Sequence variants of a minibinder against an ankyrin repeat protein

The target is an ankyrin repeat domain-containing protein from Pleosporaceae.

Target sequence: MVVSPLFLEPVSCAPVETRLAAIRAALSEGFSPNELDRRPRGVGRPLDWAIEDGAAADYAHLKQNLPIVHLLLEAGADPRLPSRHPFGWSPIDSLEAWFKQYKIRPQDFPPEVLVLKSFYEKALEAMKRVADELDAKTQLAKEVAEAAREAQKEGSLFGRLKFW

Starting binder sequence: SYLTRDEIRELLYETMLELKDAGISQDDVFAFKYFMNKKPFEKGGRVTLEEFDEFTEEFLKKIQ

All structures and outcomes here are computed predictions, with nothing measured in a lab.

Would E14P with A31I be expected to tighten or loosen the binder's grip on the target?

Prediction: Loosen it, by a lot. In binder helix 2, Ile31 rests against target Arg105 and Asp108, which alanine only grazed. In helix 1, Glu14 had no stable partner, and Pro14 just brushes target Arg41. Proline may disrupt that helix, though the paired edits leave the cause uncertain. The starting design remains the parent sequence.

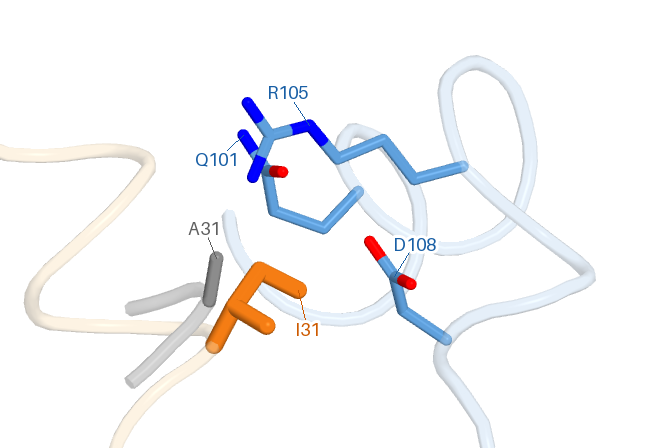
A31I beside target Gln101, Arg105 and Asp108, with the old side chain in gray, the new one in orange and target residues in blue. Throughout, dashed lines are the polar contacts of just the one model drawn; the discussion ignores those that don't recur across predictions.

Does E10K with D27G weaken the modelled interaction between binder and target?

Prediction: No, it is essentially unaffected. Position 10 in binder helix 1 lies against target Arg41 as either glutamate or lysine. In helix 2, Gly27 gives up the salt bridge from Asp27 to target Lys100 and only skims Gln101 and Arg105. That bridge seems dispensable in this combination. Neither edit is kept.

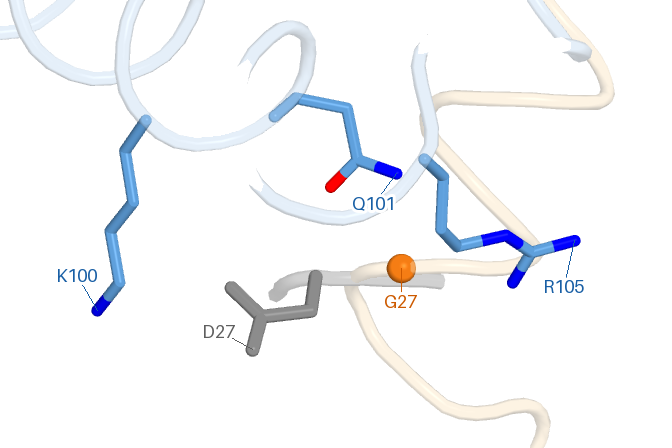
D27G with target Lys100, Gln101 and Arg105.

Is the R5K variant predicted to be the better binder here?

Prediction: Yes, better. This helix 1 position keeps its positive charge while its contact moves from target Ala57 to Ala56, and binder Leu12 gains packing against target Ala55. The shorter side chain may help the helix settle against these small residues, although binder Lys62 also comes near the like charge of target Arg105. R5K joins the parent sequence.

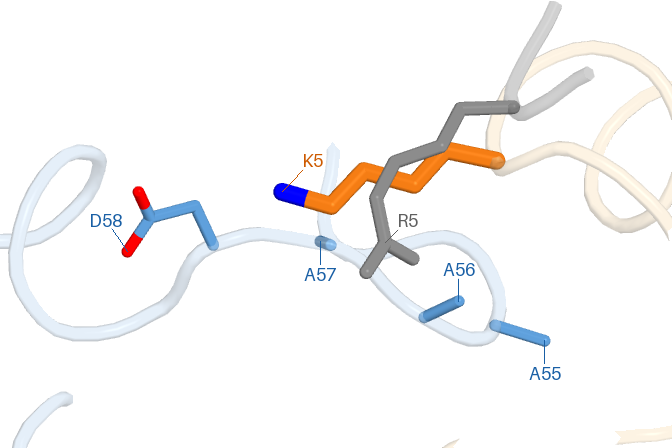
R5K with target Ala55, Ala56, Ala57 and Asp58.

Could M36I weaken the predicted interaction with the target?

Prediction: Unlikely; it should stay similar. Neither methionine nor isoleucine at this helix 2 position makes lasting contact with the target, which probably explains the tolerance. Some packing elsewhere, on target Ala55, Ala56 and Pro86, is lost at no evident cost. The edit is left out.

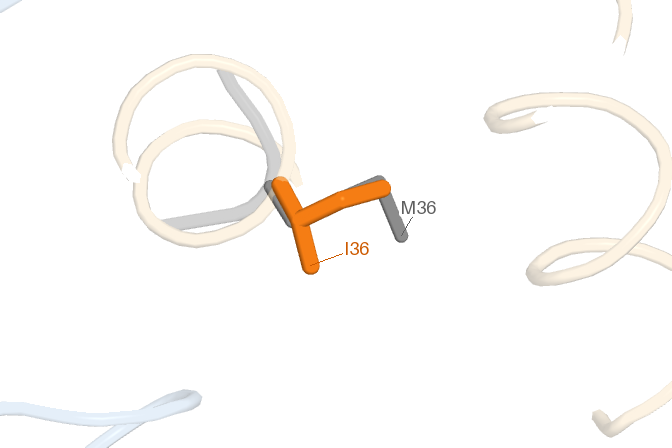
M36I, with no target residue near enough to be drawn.

Would K20Q with D27A tighten or loosen the modelled grip?

Prediction: Neither, likely. In binder helix 1, Gln20 keeps lysine's contact with target Phe87 but loses Pro86. Binder Ala27 drops the bridge to target Lys100, instead touching Arg105 and hydrogen bonding to Gln101 through its own backbone. The binder shifts, and its Arg9 and Asp28 form salt bridges with target Glu52 and Arg105, respectively. Gains and losses may cancel. The parent sequence is unchanged.

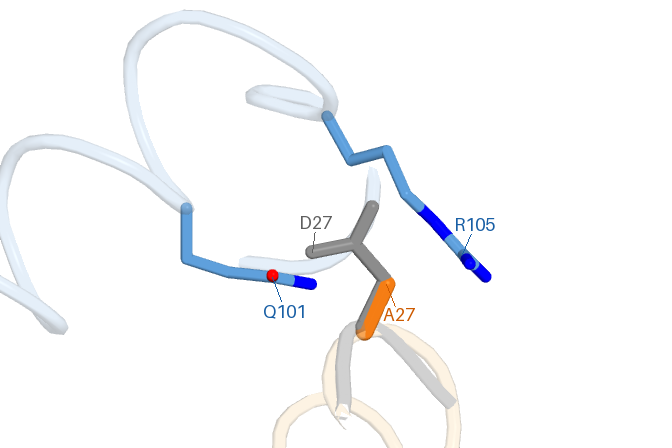
D27A with target Gln101 and Arg105, the earlier binder superimposed on the new pose.

Does Y34H weaken the computed interaction?

Prediction: No, it stays about the same. Tyr34 in binder helix 2 hydrogen bonds to the backbone of target Trp98 and sits against Trp98, Gln101 and Phe109. Histidine keeps Phe109 and bonds to the backbone of target Asp108, while binder Phe30 picks up target Trp98 and Gln101. That neighboring ring may cover what the smaller histidine leaves open. Tyr34 is retained.

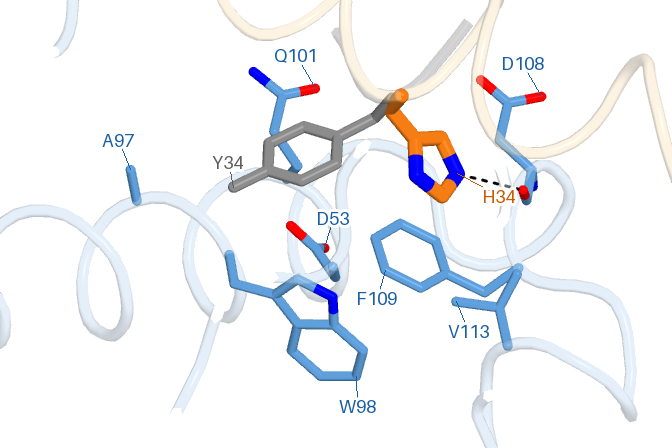
Y34H among target residues including Trp98, Gln101, Asp108 and Phe109.

Is the K20I variant predicted to bind better than the parent sequence?

Prediction: No, worse. Binder Ile20 still meets target Phe87 but loses Pro86. Glutamine did the same without penalty in its paired variant, so that loss is an incomplete explanation. Here binder Lys5 and Leu12 also let go of the target stretch from Gly54 to Ala56, suggesting that the branched side chain changes how helix 1 sits. Lys20 stays.

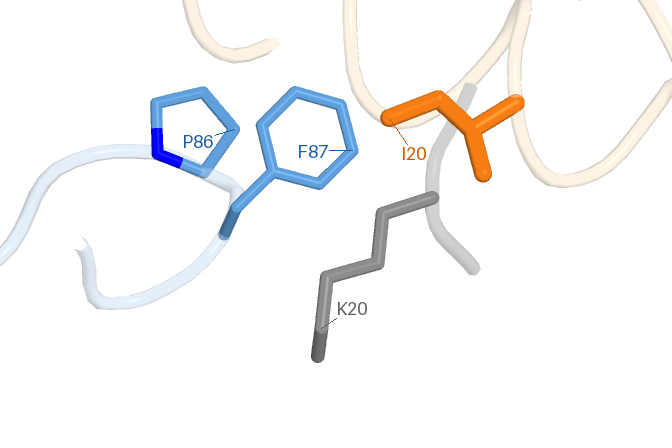
K20I with target Pro86 and Phe87.

Could L12V weaken the modelled interaction?

Prediction: Yes, it likely does. Leu12 reaches from binder helix 1 to target Gly54 and Ala55, whereas valine, a carbon shorter, finds no consistent contact. Such small loop residues offer little side chain to meet, so the binder probably has to supply the reach. A new salt bridge from binder Asp28 to target Arg105 does not make up the difference, and the edit is dropped.

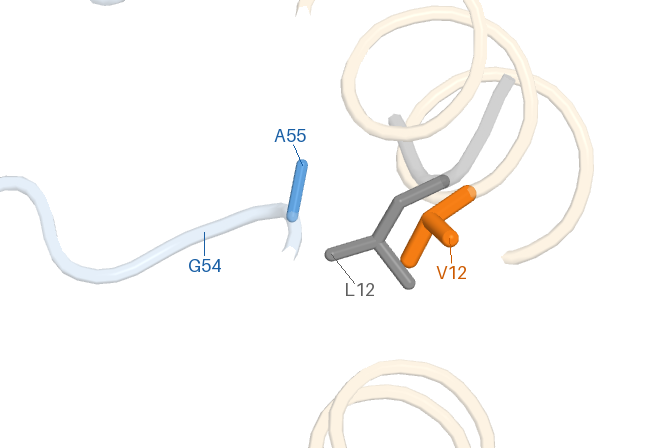
L12V with target Gly54 and Ala55.

Would L17M with I24P be expected to tighten or loosen the grip?

Prediction: Loosen it greatly. Leu17 in binder helix 1 lightly touches target Pro86, and Ile24 in the following loop grazes target Phe87. The variant cannot be placed reliably on the target, so there are no new contacts to explain the result. Proline might distort the turn between the helices, but neither edit is tested alone. Both are discarded.

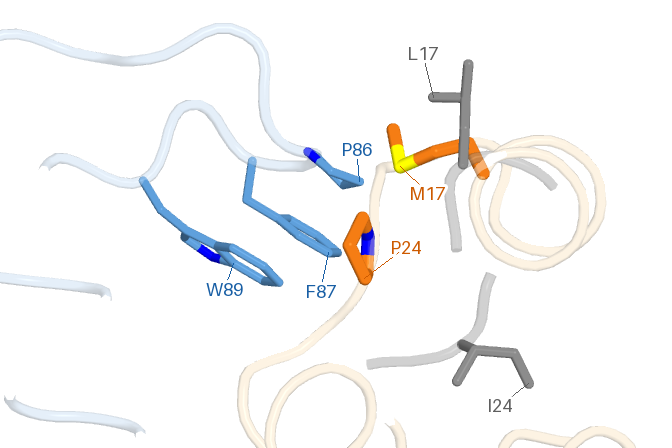
I24P and L17M with target Pro86, Phe87 and Trp89, the variant superimposed on the earlier design's pose.

Does Y13H weaken the predicted interaction between binder and target?

Prediction: Yes, severely. Tyr13 in binder helix 1 hydrogen bonds to target Glu52 and nestles against both Glu52 and His85. Histidine makes only glancing contact with target Arg84 and Pro86, and binder Leu12 and Met16 lose target Gly54 and Trp89, respectively. The smaller ring probably cannot span the distance that tyrosine and its hydroxyl cover. The parent sequence keeps Tyr13.

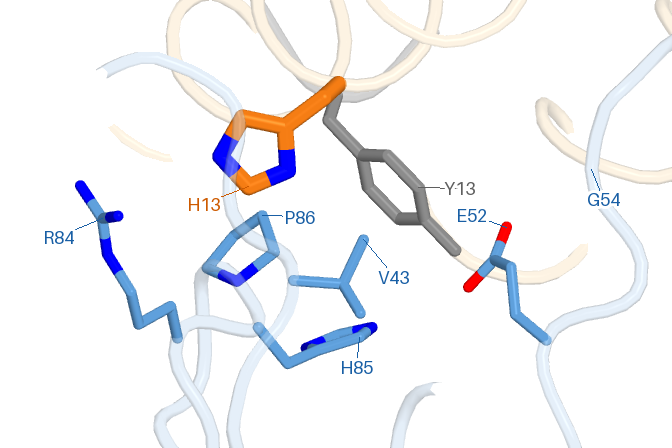
Y13H among target residues including Glu52, Arg84, His85 and Pro86.

Is the F30P variant predicted to be the better binder?

Prediction: No, far worse. Phe30 in binder helix 2 lies against target Trp89 and Ala97, and with proline there the complex has no dependable predicted arrangement. Proline lacks the backbone hydrogen that a helix needs for its internal bonding, so damage to helix 2 is a plausible cause. The edit is not carried forward.

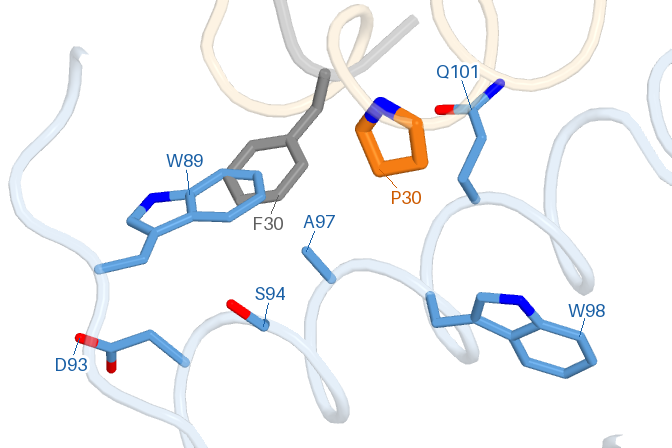
F30P among target residues including Trp89, Ala97, Trp98 and Gln101.

Could Q26E weaken the computed interaction with the target?

Prediction: Unlikely; it should strengthen it. Early in binder helix 2, Gln26 touches target Phe87 and Trp89, while glutamate keeps only Phe87. The local contacts therefore do not explain the gain. Farther along, binder Phe30 meets target Gln101, binder Ala31 meets target Arg105, and binder Asn37 hydrogen bonds to target Tyr59, so the helix may sit better overall. Q26E enters the parent sequence alongside R5K.

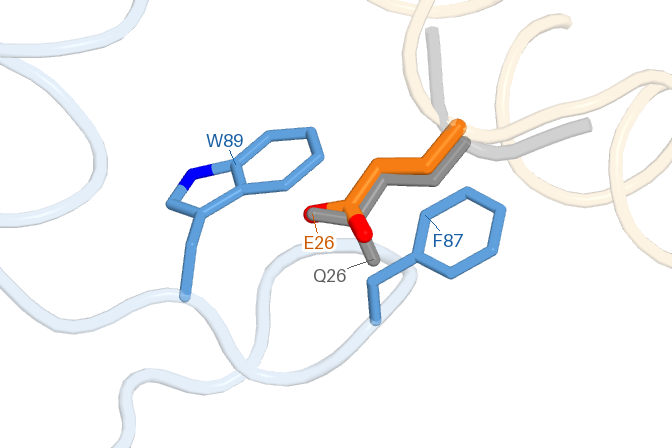
Q26E with target Phe87 and Trp89.

Would F30T with K62E tighten or loosen the predicted grip?

Prediction: Tighten it. Binder Thr30 keeps phenylalanine's contacts with target Trp89 and Gln101 while losing Ala97, so an aromatic ring appears unnecessary here. In helix 3, Lys62 had no regular partner, but Glu62 forms a salt bridge with target Arg105. Binder Asn37 also adds a hydrogen bond to target Asp53. Matching the arginine's charge is an appealing explanation, though neither edit can be credited alone. Both join the parent sequence.

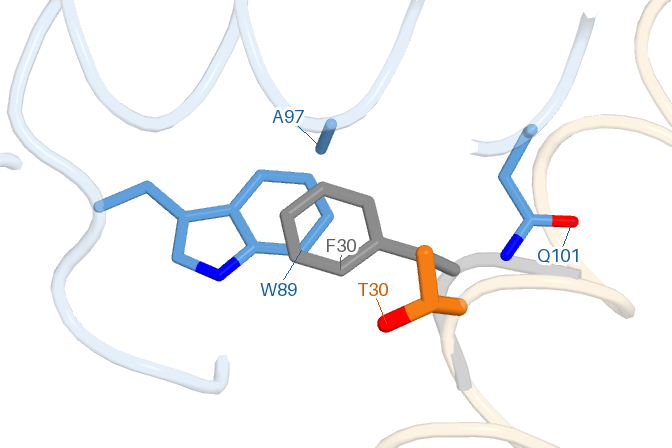
F30T with target Trp89, Ala97 and Gln101.

Does K33G with K38T weaken the modelled interaction?

Prediction: Yes, by a wide margin. In binder helix 2, Lys33 forms a salt bridge with target Asp53, as Lys38 does with target Asp108. Gly33 loses contact, while Thr38 still touches target Asp108 and Pro110 without the charge pairing. Binder Tyr13 also separates from target Glu52. The missing positive charges probably matter, and glycine may destabilize the helix, but these effects cannot be separated. Both lysines stay.

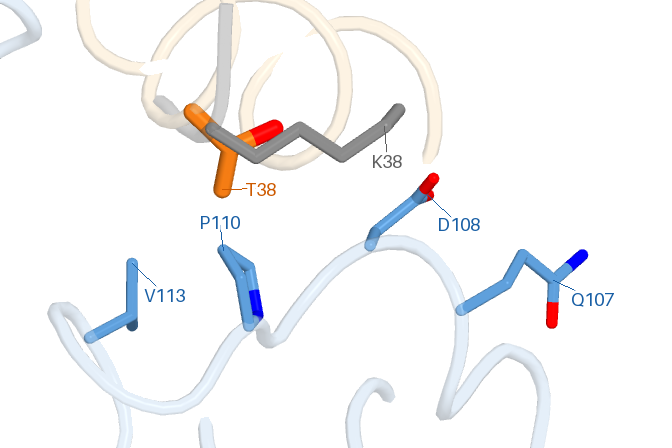
K38T with target Gln107, Asp108, Pro110 and Val113.

Is the L12R variant predicted to bind better?

Prediction: No, much worse. Binder Arg12 trades leucine's fit against target Gly54 and Ala55 for a salt bridge with Glu52. Meanwhile binder Tyr13 loses its hold on that same glutamate, and binder Asn37 loses its bond to the backbone of target Asp53. Arginine seems to compete with tyrosine for a partner, so the new bridge may cost more than it adds. Leu12 is retained.

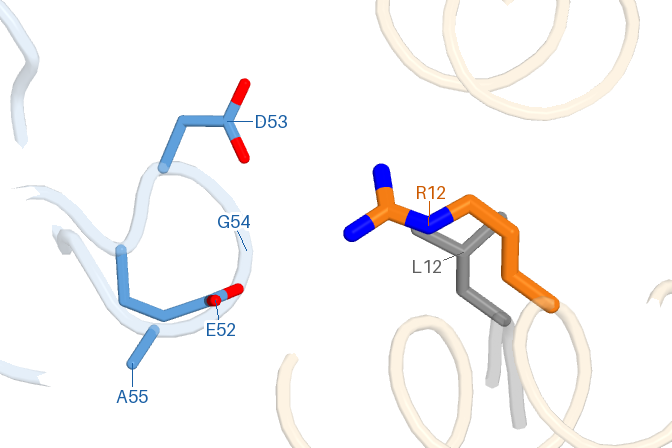
L12R with target Glu52, Asp53, Gly54 and Ala55.

Could K38Y weaken the predicted interaction?

Prediction: Yes, it likely weakens it a great deal. Binder Tyr38 hydrogen bonds to target Asp53 and Trp98 and lies among Tyr59, Phe109, Pro110 and Val113. Yet lysine's salt bridge to target Asp108 is gone, and binder Leu12 and Tyr13 lose target Gly54 and Glu52, respectively. The bulky ring may win its own contacts by displacing those of helix 1. The parent sequence stands.

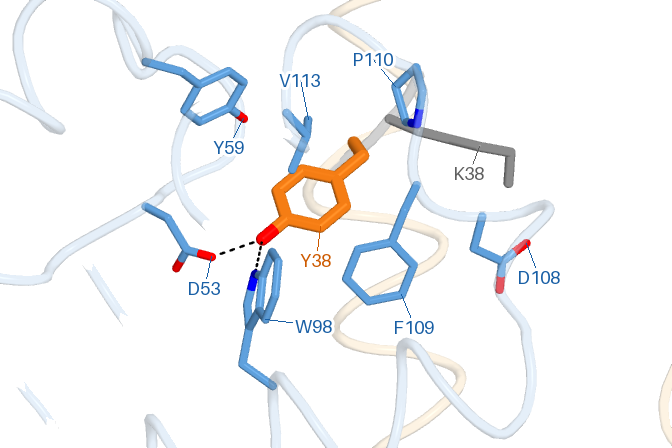
K38Y among target residues including Asp53, Tyr59, Trp98, Asp108 and Phe109.

The best design overall carries R5K, Q26E, F30T and K62E. It is predicted to bind far better than the start, with a confidently modelled interface.

Final sequence: SYLTKDEIRELLYETMLELKDAGISEDDVTAFKYFMNKKPFEKGGRVTLEEFDEFTEEFLKEIQ

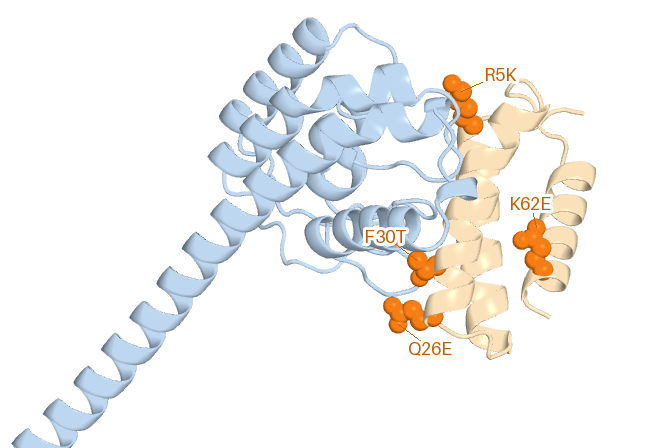
The whole final complex, with the target in pale blue, the binder in pale orange and side chains that differ from the start as orange spheres.

The predictions favor a binder that holds the target loop from Glu52 to Ala55 with both helix 1 and helix 2. On helix 1, that means leucine at position 12 for nonpolar reach and tyrosine at 13 to hydrogen bond with target Glu52. Lysine is preferred to arginine at 5, and to isoleucine at 20, beside target Pro86 and Phe87. On helix 2, Asn37 supplies hydrogen bonds to target Asp53, Ala55 and Tyr59, while Tyr34 and Phe41 cover a largely aromatic target surface, with histidine tolerated at 34.

The favored designs also match charges, with binder Lys33 and Lys38 facing target Asp53 and Asp108, and binder Glu62, tested only with Thr30, facing target Arg105. Glutamate is preferred to glutamine at binder position 26. The predictions argue against shortening binder residues 12 or 13, putting arginine at 12 or tyrosine at 38, and introducing proline in or between the contacting helices, although only the proline at 30 is tested alone. New contacts appear to be a poor trade whenever they separate binder Tyr13 from target Glu52.